# Designing a minibinder against SecB

The target was the preprotein translocase subunit SecB from *Microlunatus phosphovorus*.

Target sequence: MPLSWEIDENLSANVDDEPTFVIDGEYEVRIFQELEDDGGNRKDIAEVSLNVGALYELPDGETGAGTYEEAEVAAFTHTTARLALYPYVRALVADMTVRLGLPGLLLPTMRVQIAAPAETSD

Starting binder sequence: SSNRLVVSAPFEDDKGSSTVKVAFPTDDIEDLDPSMSREEILEVLKKALAKLKSKKGGSSSRWFLIQFLETLIAYLESGDDDFVVLEIIKSN

The two are predicted to dock like this:
């Protein structure tokens, strides 16, 4: 029976009057086997939980709470910070699964999709 | 035709993906298209980064875009595609 897996990601930013952004990433990877012919039952094999963080220094005179809108902070968190954290998450998951006696789980290469302008846009 | 860079980075597993799409306002990265080679894309991104860094003062979204471009360019220049692949797609 091949192993299957799923992952939950929870990224959050700590914004305040400091000249920094602190990004916390919580990751939970669940590894299981799907049982056939039983309505989608599964056998749980392992669960890997980890936290990673990033710290960014803001430009002079700026603070997280005073300068940036909530939507901008969310955009930064889920794009730039996520990209910065992903190699560490990928490496940690592989290492932790090997330490559990499983085949090392290598999370997929992250695709970064950038929307191109429409060709007929005026 | 907005002057925005729309970015998504789906996080895929065996059951599907979780995706947040984010748009950065910018006039400096308007000429990306899906037919470009990796080298062409990298050149566009580097040129945009240089323009953004040369401006005095600025909006909060400019700083965010600079950080994003620096991170992405570093990945693309490493020559190591094990972590990140860049994909230009049409906006729908």
């Amino acid at each position: 029976m091949p192993l299957s897996w799923e992952i939950d990601e929870n990224l959050s930013a700590n914004v305040d009057d400091e000249p920094t952004f602190v990004i916390d990433g919580e990751y939970e990877v669940r590894i299981f086997q799907e049982l056939e012919d039983d309505g989608g039952n599964r056998k749980d094999i392992a669960e890997v939980s980890l936290n990673v963080g990033a710290l960014y220094e803001l430009p002079d005179g700026e603070t997280g709470a005073g300068t940036y809108e909530e939507a901008e902070v969310a955009a930064f968190t889920h794009t730039t910070a996520r990209l910065a954290l992903y190699p560490y998450v990928r490496a940690l998951v592989a290492d932790m699964t090997v330490r559990l006696g499983l085949p090392g789980l290598l999370l997929p290469t992250m695709r970064v999709q950038i929307a191109a302008p429409a060709e007929t846009s005026d | 035709s907005s002057n925005r860079l729309v970015v998504s980075a789906p996080f895929e597993d065996d059951k599907g993906s979780s995706t947040v799409k984010v748009a950065f306002p910018t006039d400096d990265i308007e000429d990306l298209d899906p037919s470009m080679s990796r080298e062409e894309i990298l050149e566009v991104l580097k040129k945009a980064l240089a323009k953004l860094k040369s401006k005095k003062g600025g909006s909060s979204s400019r700083w965010f875009l600079i950080q994003f471009l620096e991170t992405l360019i570093a990945y693309l220049e490493s020559g190591d595609d094990d972590f990140v692949v860049l994909e230009i797609i049409k906006s729908n």

All structures and binding outcomes described here were predicted by computation, and none came from an experiment.

## The binder's strands and nearby loops

The first design combined V7F, in the binder's first strand, with the loop mutation E30Y. V7 had grazed target T79, and E30 had grazed target P117. The mutant was predicted to bind about as well as the starting baseline. F7 brushed target Q113 and Y30 stayed at the edge of P117, so neither ring seemed to find a pocket. Neither was kept.

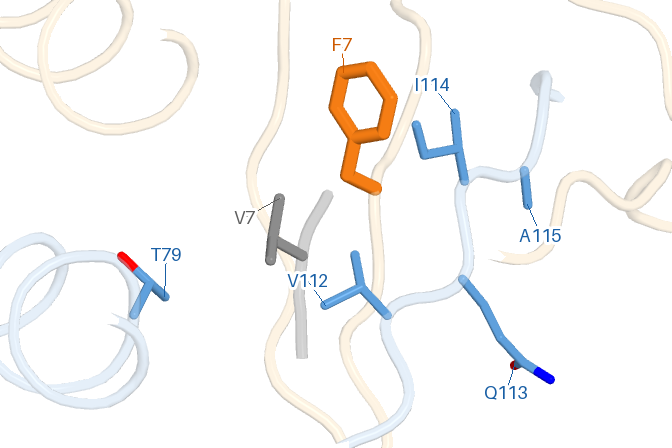
V7F near target T79, Q113 and I114, with the old side chain gray, the new one orange and target residues blue. These views use one predicted model apiece and draw its polar contacts as dashes; the text counts only contacts that most of the models share.

F11D replaced a loop phenylalanine that had rested against target I7, E9, Y27, R82 and Y86. The variant's modelled grip tightened, and it became the baseline. D11 made no lasting contact, but in the binder's second helix F64 now met target L58 and L72 met target V112. Removing the ring may have let the binder settle better elsewhere, although the local contacts did not explain the gain.

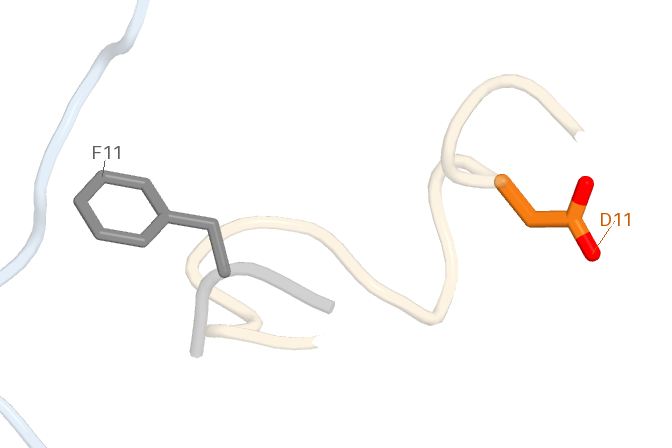
F11D, with the old binder laid onto the new pose and no target residue near enough to draw.

The next design paired A23G with D82E. In the second strand, A23 had lightly touched target A115, while loop residue D82 had formed backbone hydrogen bonds with target R90 and T109. The pair was computed to be roughly neutral for binding and was dropped. G23 skimmed target A115 and P117, and E82 added a salt bridge to R90. Any benefit may have been offset by glycine's flexibility or by lost packing, including that of binder L72 against target V112.

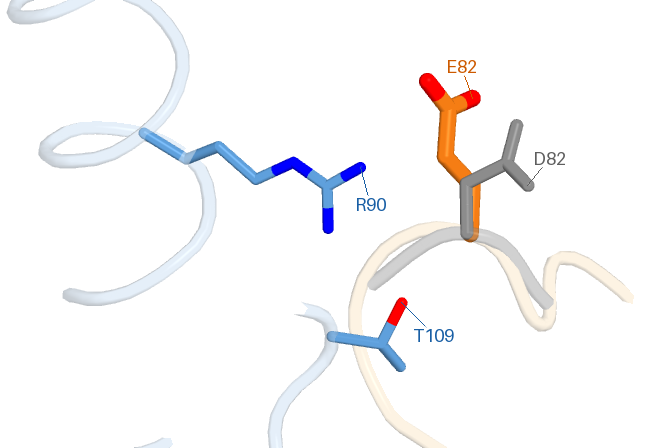
D82E beside target R90 and T109.

S8I changed a first-strand serine that had no regular partner on the target. The variant showed improved predicted binding and became the baseline. I8 only grazed target A115, and binder F64 lost touch with target L58. Since β-branched residues favor strands, isoleucine may have helped more by steadying the binder than by touching the target.

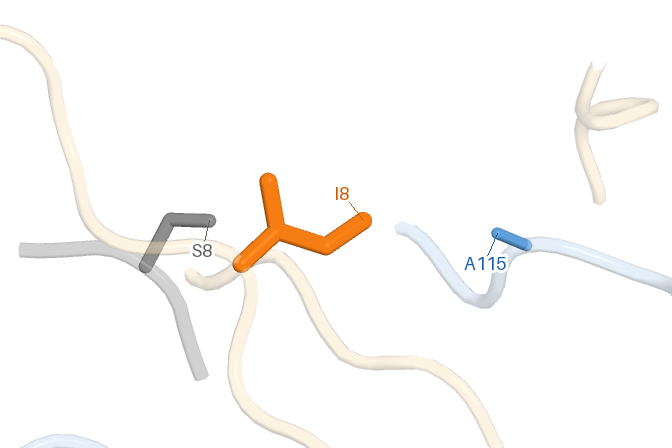
S8I near target A115.

V84L and K90P came together. V84, in the third strand, had leaned on target V112, and loop residue K90 had just reached target A116. With both mutations, the binder was expected to bind more avidly, and both were carried forward. The new residues kept the same partners, while binder I88 gained contact with target A116 and some other strand packing was lost. A larger leucine or a stiffer loop could have helped, but the effects were not separated.

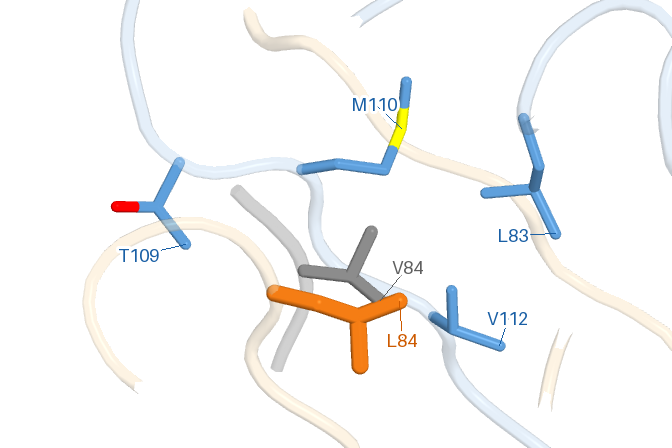
V84L among target L83, T109, M110 and V112.

## Around the loop between the first and second strands

P10E replaced a loop proline that had made no sustained contact with the target. The mutant was predicted to bind less avidly than the baseline and was discarded. E10 reached target H78, while binder V20 lost contact with target L83. Proline restricts the backbone, and that restraint may have been worth more than the new contact.

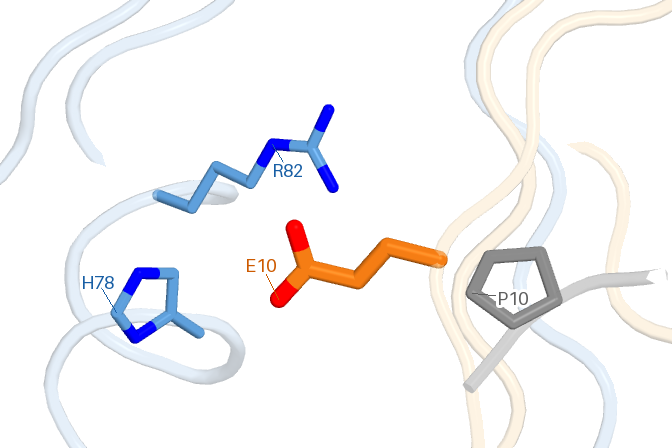
P10E near target H78 and R82.

S18K altered a loop serine that had nestled against target Y86 and M110, its backbone hydrogen-bonded to that of R111. The computed grip loosened, so serine stayed. K18 preserved those contacts and reached target I7, but it also brought a positive charge close to target R82. Repulsion between the two was a likely cost.

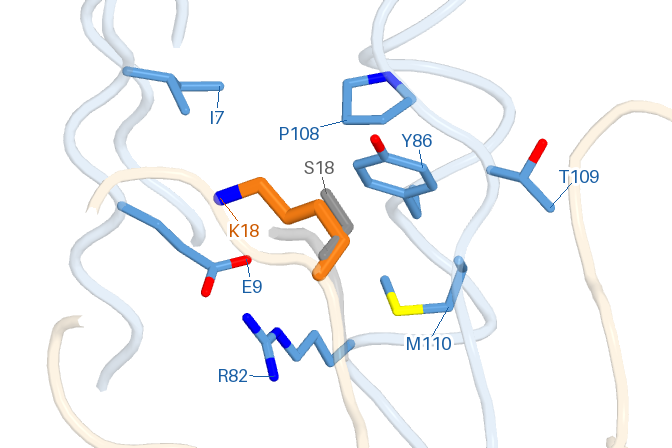
S18K among target I7, R82, Y86 and M110.

Another design combined V6E in the first strand with the loop mutations D14E and I29V. V6 had lacked a stable target contact, D14 had brushed target Q113, and I29 had brushed target P117. The set amounted to a predicted upgrade and became the baseline. E6 remained unengaged, E14 skimmed target R111 and Q113, and V29 stayed near P117. Elsewhere, binder T19, V20 and L72 gained contacts with target Q113, M110 and L83, respectively, as other packing was lost. The benefit may have been indirect and could not be assigned to any one mutation.

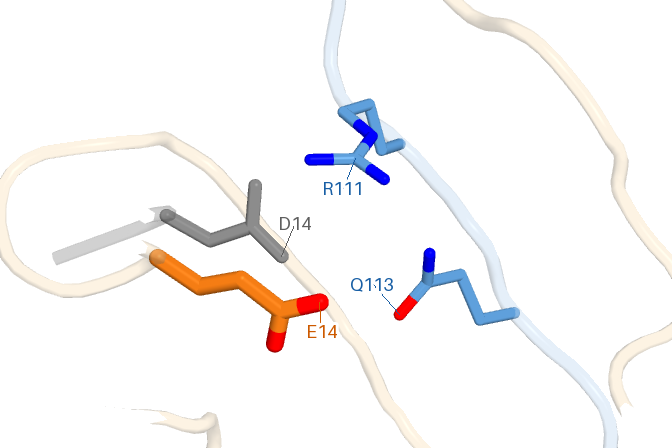
D14E near target R111 and Q113.

G16L put a side chain on a loop glycine that had no consistent target partner. The variant showed reduced binding in the prediction and was set aside. L16 lay against target I7 and E9, but binder S18 lost its packing with target Y86, and binder R4 lost its salt bridge to target E69. The loop may have needed glycine's small size or backbone freedom to sit well.

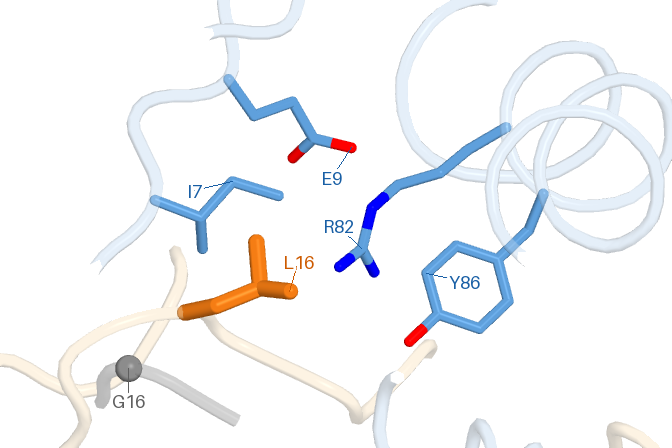
G16L near target I7, E9, R82 and Y86.

## The second helix, paired strands and adjoining loops

V85S changed a third-strand valine whose backbone had hydrogen-bonded to those of target M110 and V112. With serine there, the binder was expected to bind much as before, and the baseline retained valine. S85 made the same bonds, which probably explained the tolerance, since they did not involve the side chain.

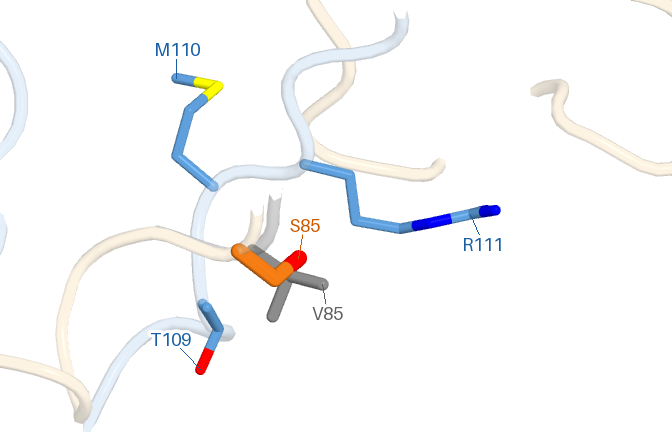
V85S beside target T109, M110 and R111.

A9I, K15R and W63F were introduced together. Loop residues A9 and K15 had made no steady contacts, whereas W63, in the second helix, had lain against target F21, Y56, L58, P59 and F76. The mutant was predicted to bind far less avidly than the baseline and was rejected. I9 and R15 remained unengaged, and F63 held only L58 and P59. The smaller ring's failure to reach the target's aromatic residues was a plausible cause, though the loop mutations could also have contributed.

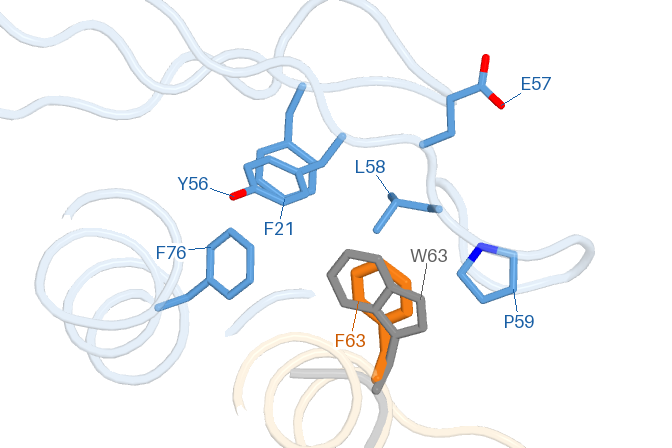
W63F among target F21, Y56, L58, P59 and F76.

L72W enlarged a leucine in the same helix that had rested on target L83. The modelled grip loosened sharply, and leucine was retained. W72 touched both L83 and V112 of the target, but binder S18, T19 and V20 lost contacts with target Y86, R82 and M110, respectively. The bulky ring may have pushed the second strand and its preceding loop out of place.

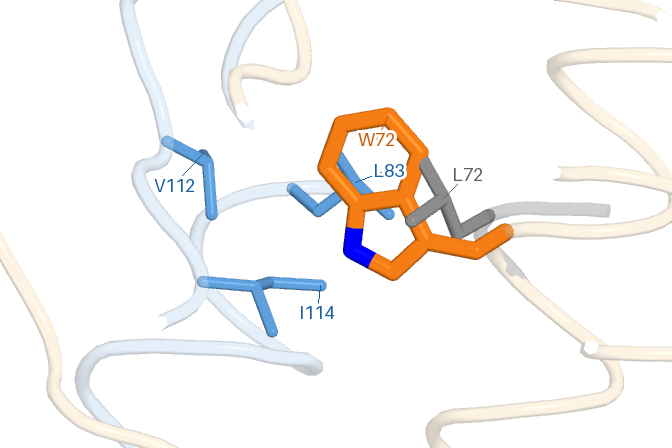
L72W near target L83, V112 and I114.

A9I was then made alone, at the loop alanine that had no lasting hold on the target. It was a predicted downgrade and was not kept. I9 found no partner either, and binder L72 and F83 both lost contact with target L83, perhaps because the branched side chain reshaped the loop and shifted the pose. The loss was smaller than in the triple mutant, suggesting that W63F, K15R or both had added to the damage there.

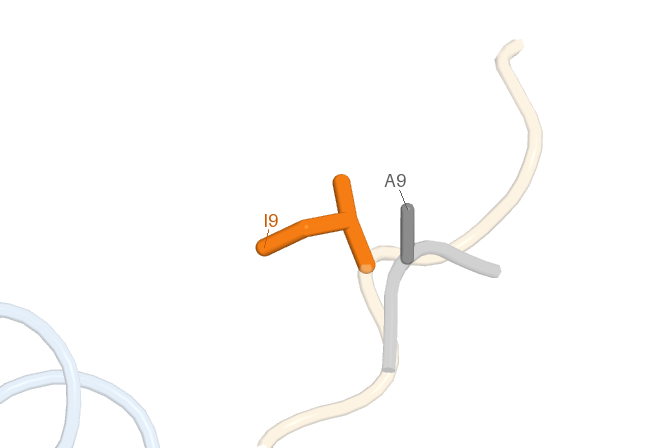
A9I, with no target residue close enough to be shown.

V20L and F68N changed the second strand and second helix at once. V20 had contacted target T79 and M110 while pairing its backbone with R111 and Q113, and F68 had covered target T79 and T80. The variant showed greatly reduced predicted binding and was dropped. L20 kept the backbone bonds but traded M110 for target V112, while N68 hydrogen-bonded to T80 and no longer reached T79. A poorer fit for leucine, the loss of the aromatic surface, or both could have been responsible.

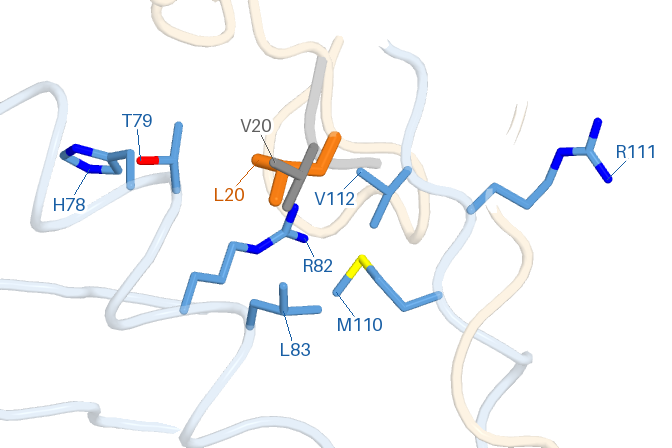
V20L among target T79, M110, R111 and V112.

The following design combined P10E, S60V and V85S. P10 had been unengaged, and V85 had paired with the backbone of target M110 and V112. In the second helix, S60 had touched target Y68 and hydrogen-bonded to E72 and the backbone of T67. With these mutations, the binder was expected to bind less avidly, so the baseline stood. E10 formed a salt bridge with target R82, and S85 kept its backbone bonds and touched target R111. V60 met target E62, T67 and Y68 but lacked serine's hydrogen bonds. That loss may have mattered, although P10E had already been unfavorable alone.

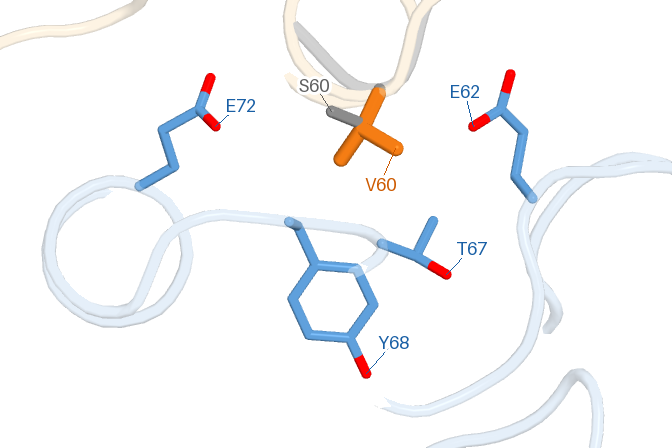
S60V near target E62, T67, Y68 and E72.

## Along the target's edge strand

I88M replaced a third-strand isoleucine that had sat against target I114 and A116. The mutant was predicted to bind less avidly than the baseline and was not adopted. M88 kept I114 but lost A116. Flexible, unbranched methionine probably fitted this site less snugly than isoleucine.

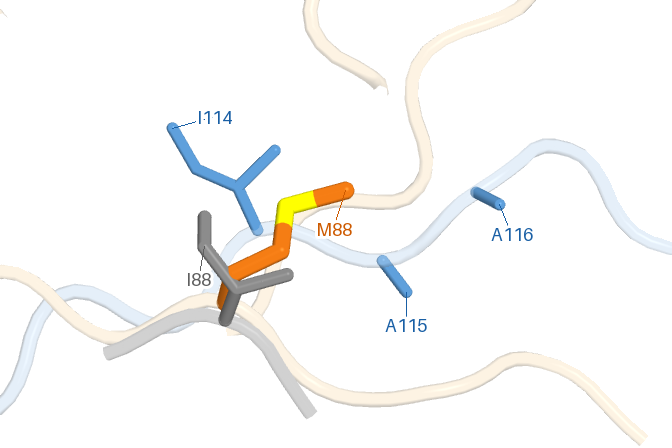
I88M beside target I114, A115 and A116.

P10E and V85S were also combined with S60 left intact. In the baseline, P10 had no regular partner and V85 bonded to the backbone of target M110 and V112. The computed grip loosened, and the pair was discarded. S85 preserved the pairing, and E10 touched target H78 and formed a salt bridge with R82, but binder S18, T19 and V20 each lost contacts. Because V85S alone had been neutral and P10E alone unfavorable, replacing the proline was the likelier cause.

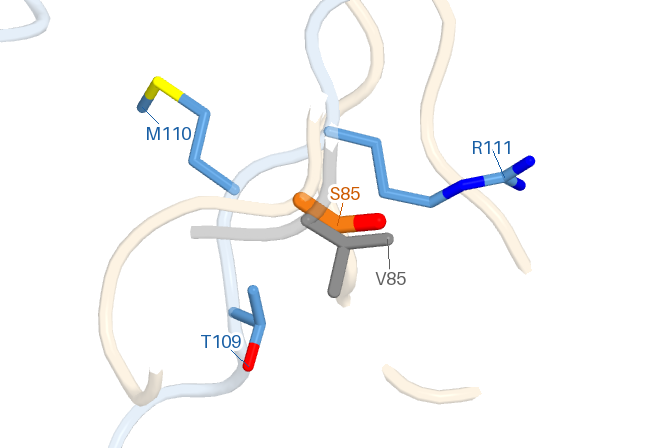
V85S in the double mutant, near target T109, M110 and R111.

V20S made a polar residue of the second-strand valine that had lain against target T79 and M110. It was a large predicted downgrade, and valine stayed. S20 maintained backbone pairing with target R111 and Q113 and added hydrogen bonds to target R82 and the backbone of H78. These apparently could not replace the lost nonpolar packing. The same substitution had been tolerated at binder position 85, where the contacts ran through the backbone.

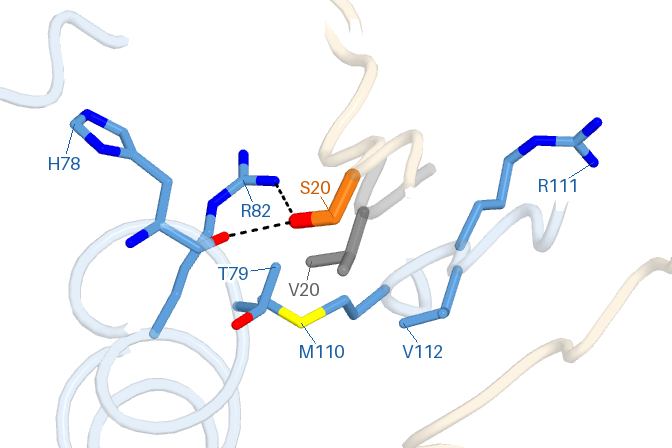
V20S among target H78, T79, R82 and M110.

## What SecB wants from a binder

The best design was the baseline established by V6E, D14E and I29V, which also carried S8I, F11D, V84L and K90P. It was predicted to bind far better than the starting binder, and its interface was modelled with confidence.

Final binder sequence: SSNRLEVIAPDEDEKGSSTVKVAFPTDDVEDLDPSMSREEILEVLKKALAKLKSKKGGSSSRWFLIQFLETLIAYLESGDDDFLVLEIIPSN

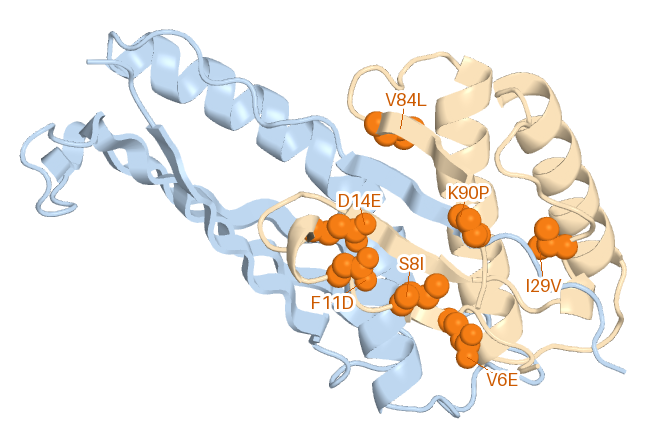
The whole final complex, with the target pale blue, the binder pale orange and side chains that differ from the start shown as orange spheres.

The predictions favored a binder that paired its backbone with target residues M110 to A116, using binder positions 18 to 22 and 83 to 89. Along these segments they preferred β-branched, nonpolar side chains at binder V20, against target T79 and M110, and at binder I88, against target I114 and A116. Binder position 85 accepted either valine or serine.

The binder's second helix supplied much of the remaining interface. The favored arrangement had a large aromatic residue, W63, against target F21, Y56 and F76, and a medium-sized aliphatic one, L72, against target L83. It also kept binder F68 over target T79 and T80, and binder S60 hydrogen-bonded to target E72. Positions 60, 63 and 68 were changed only alongside others, so their individual preferences remained less certain.

In the binder loop between the first two strands, the predictions favored keeping A9, P10, G16 and S18, with aspartate over phenylalanine at position 11. They disfavored lysine at 18 near target R82, serine at 20, tryptophan at 72 and methionine at 88. Predicted gains came mostly from the margins of the interface, while a side chain that won new contacts often fared worse when established ones were lost.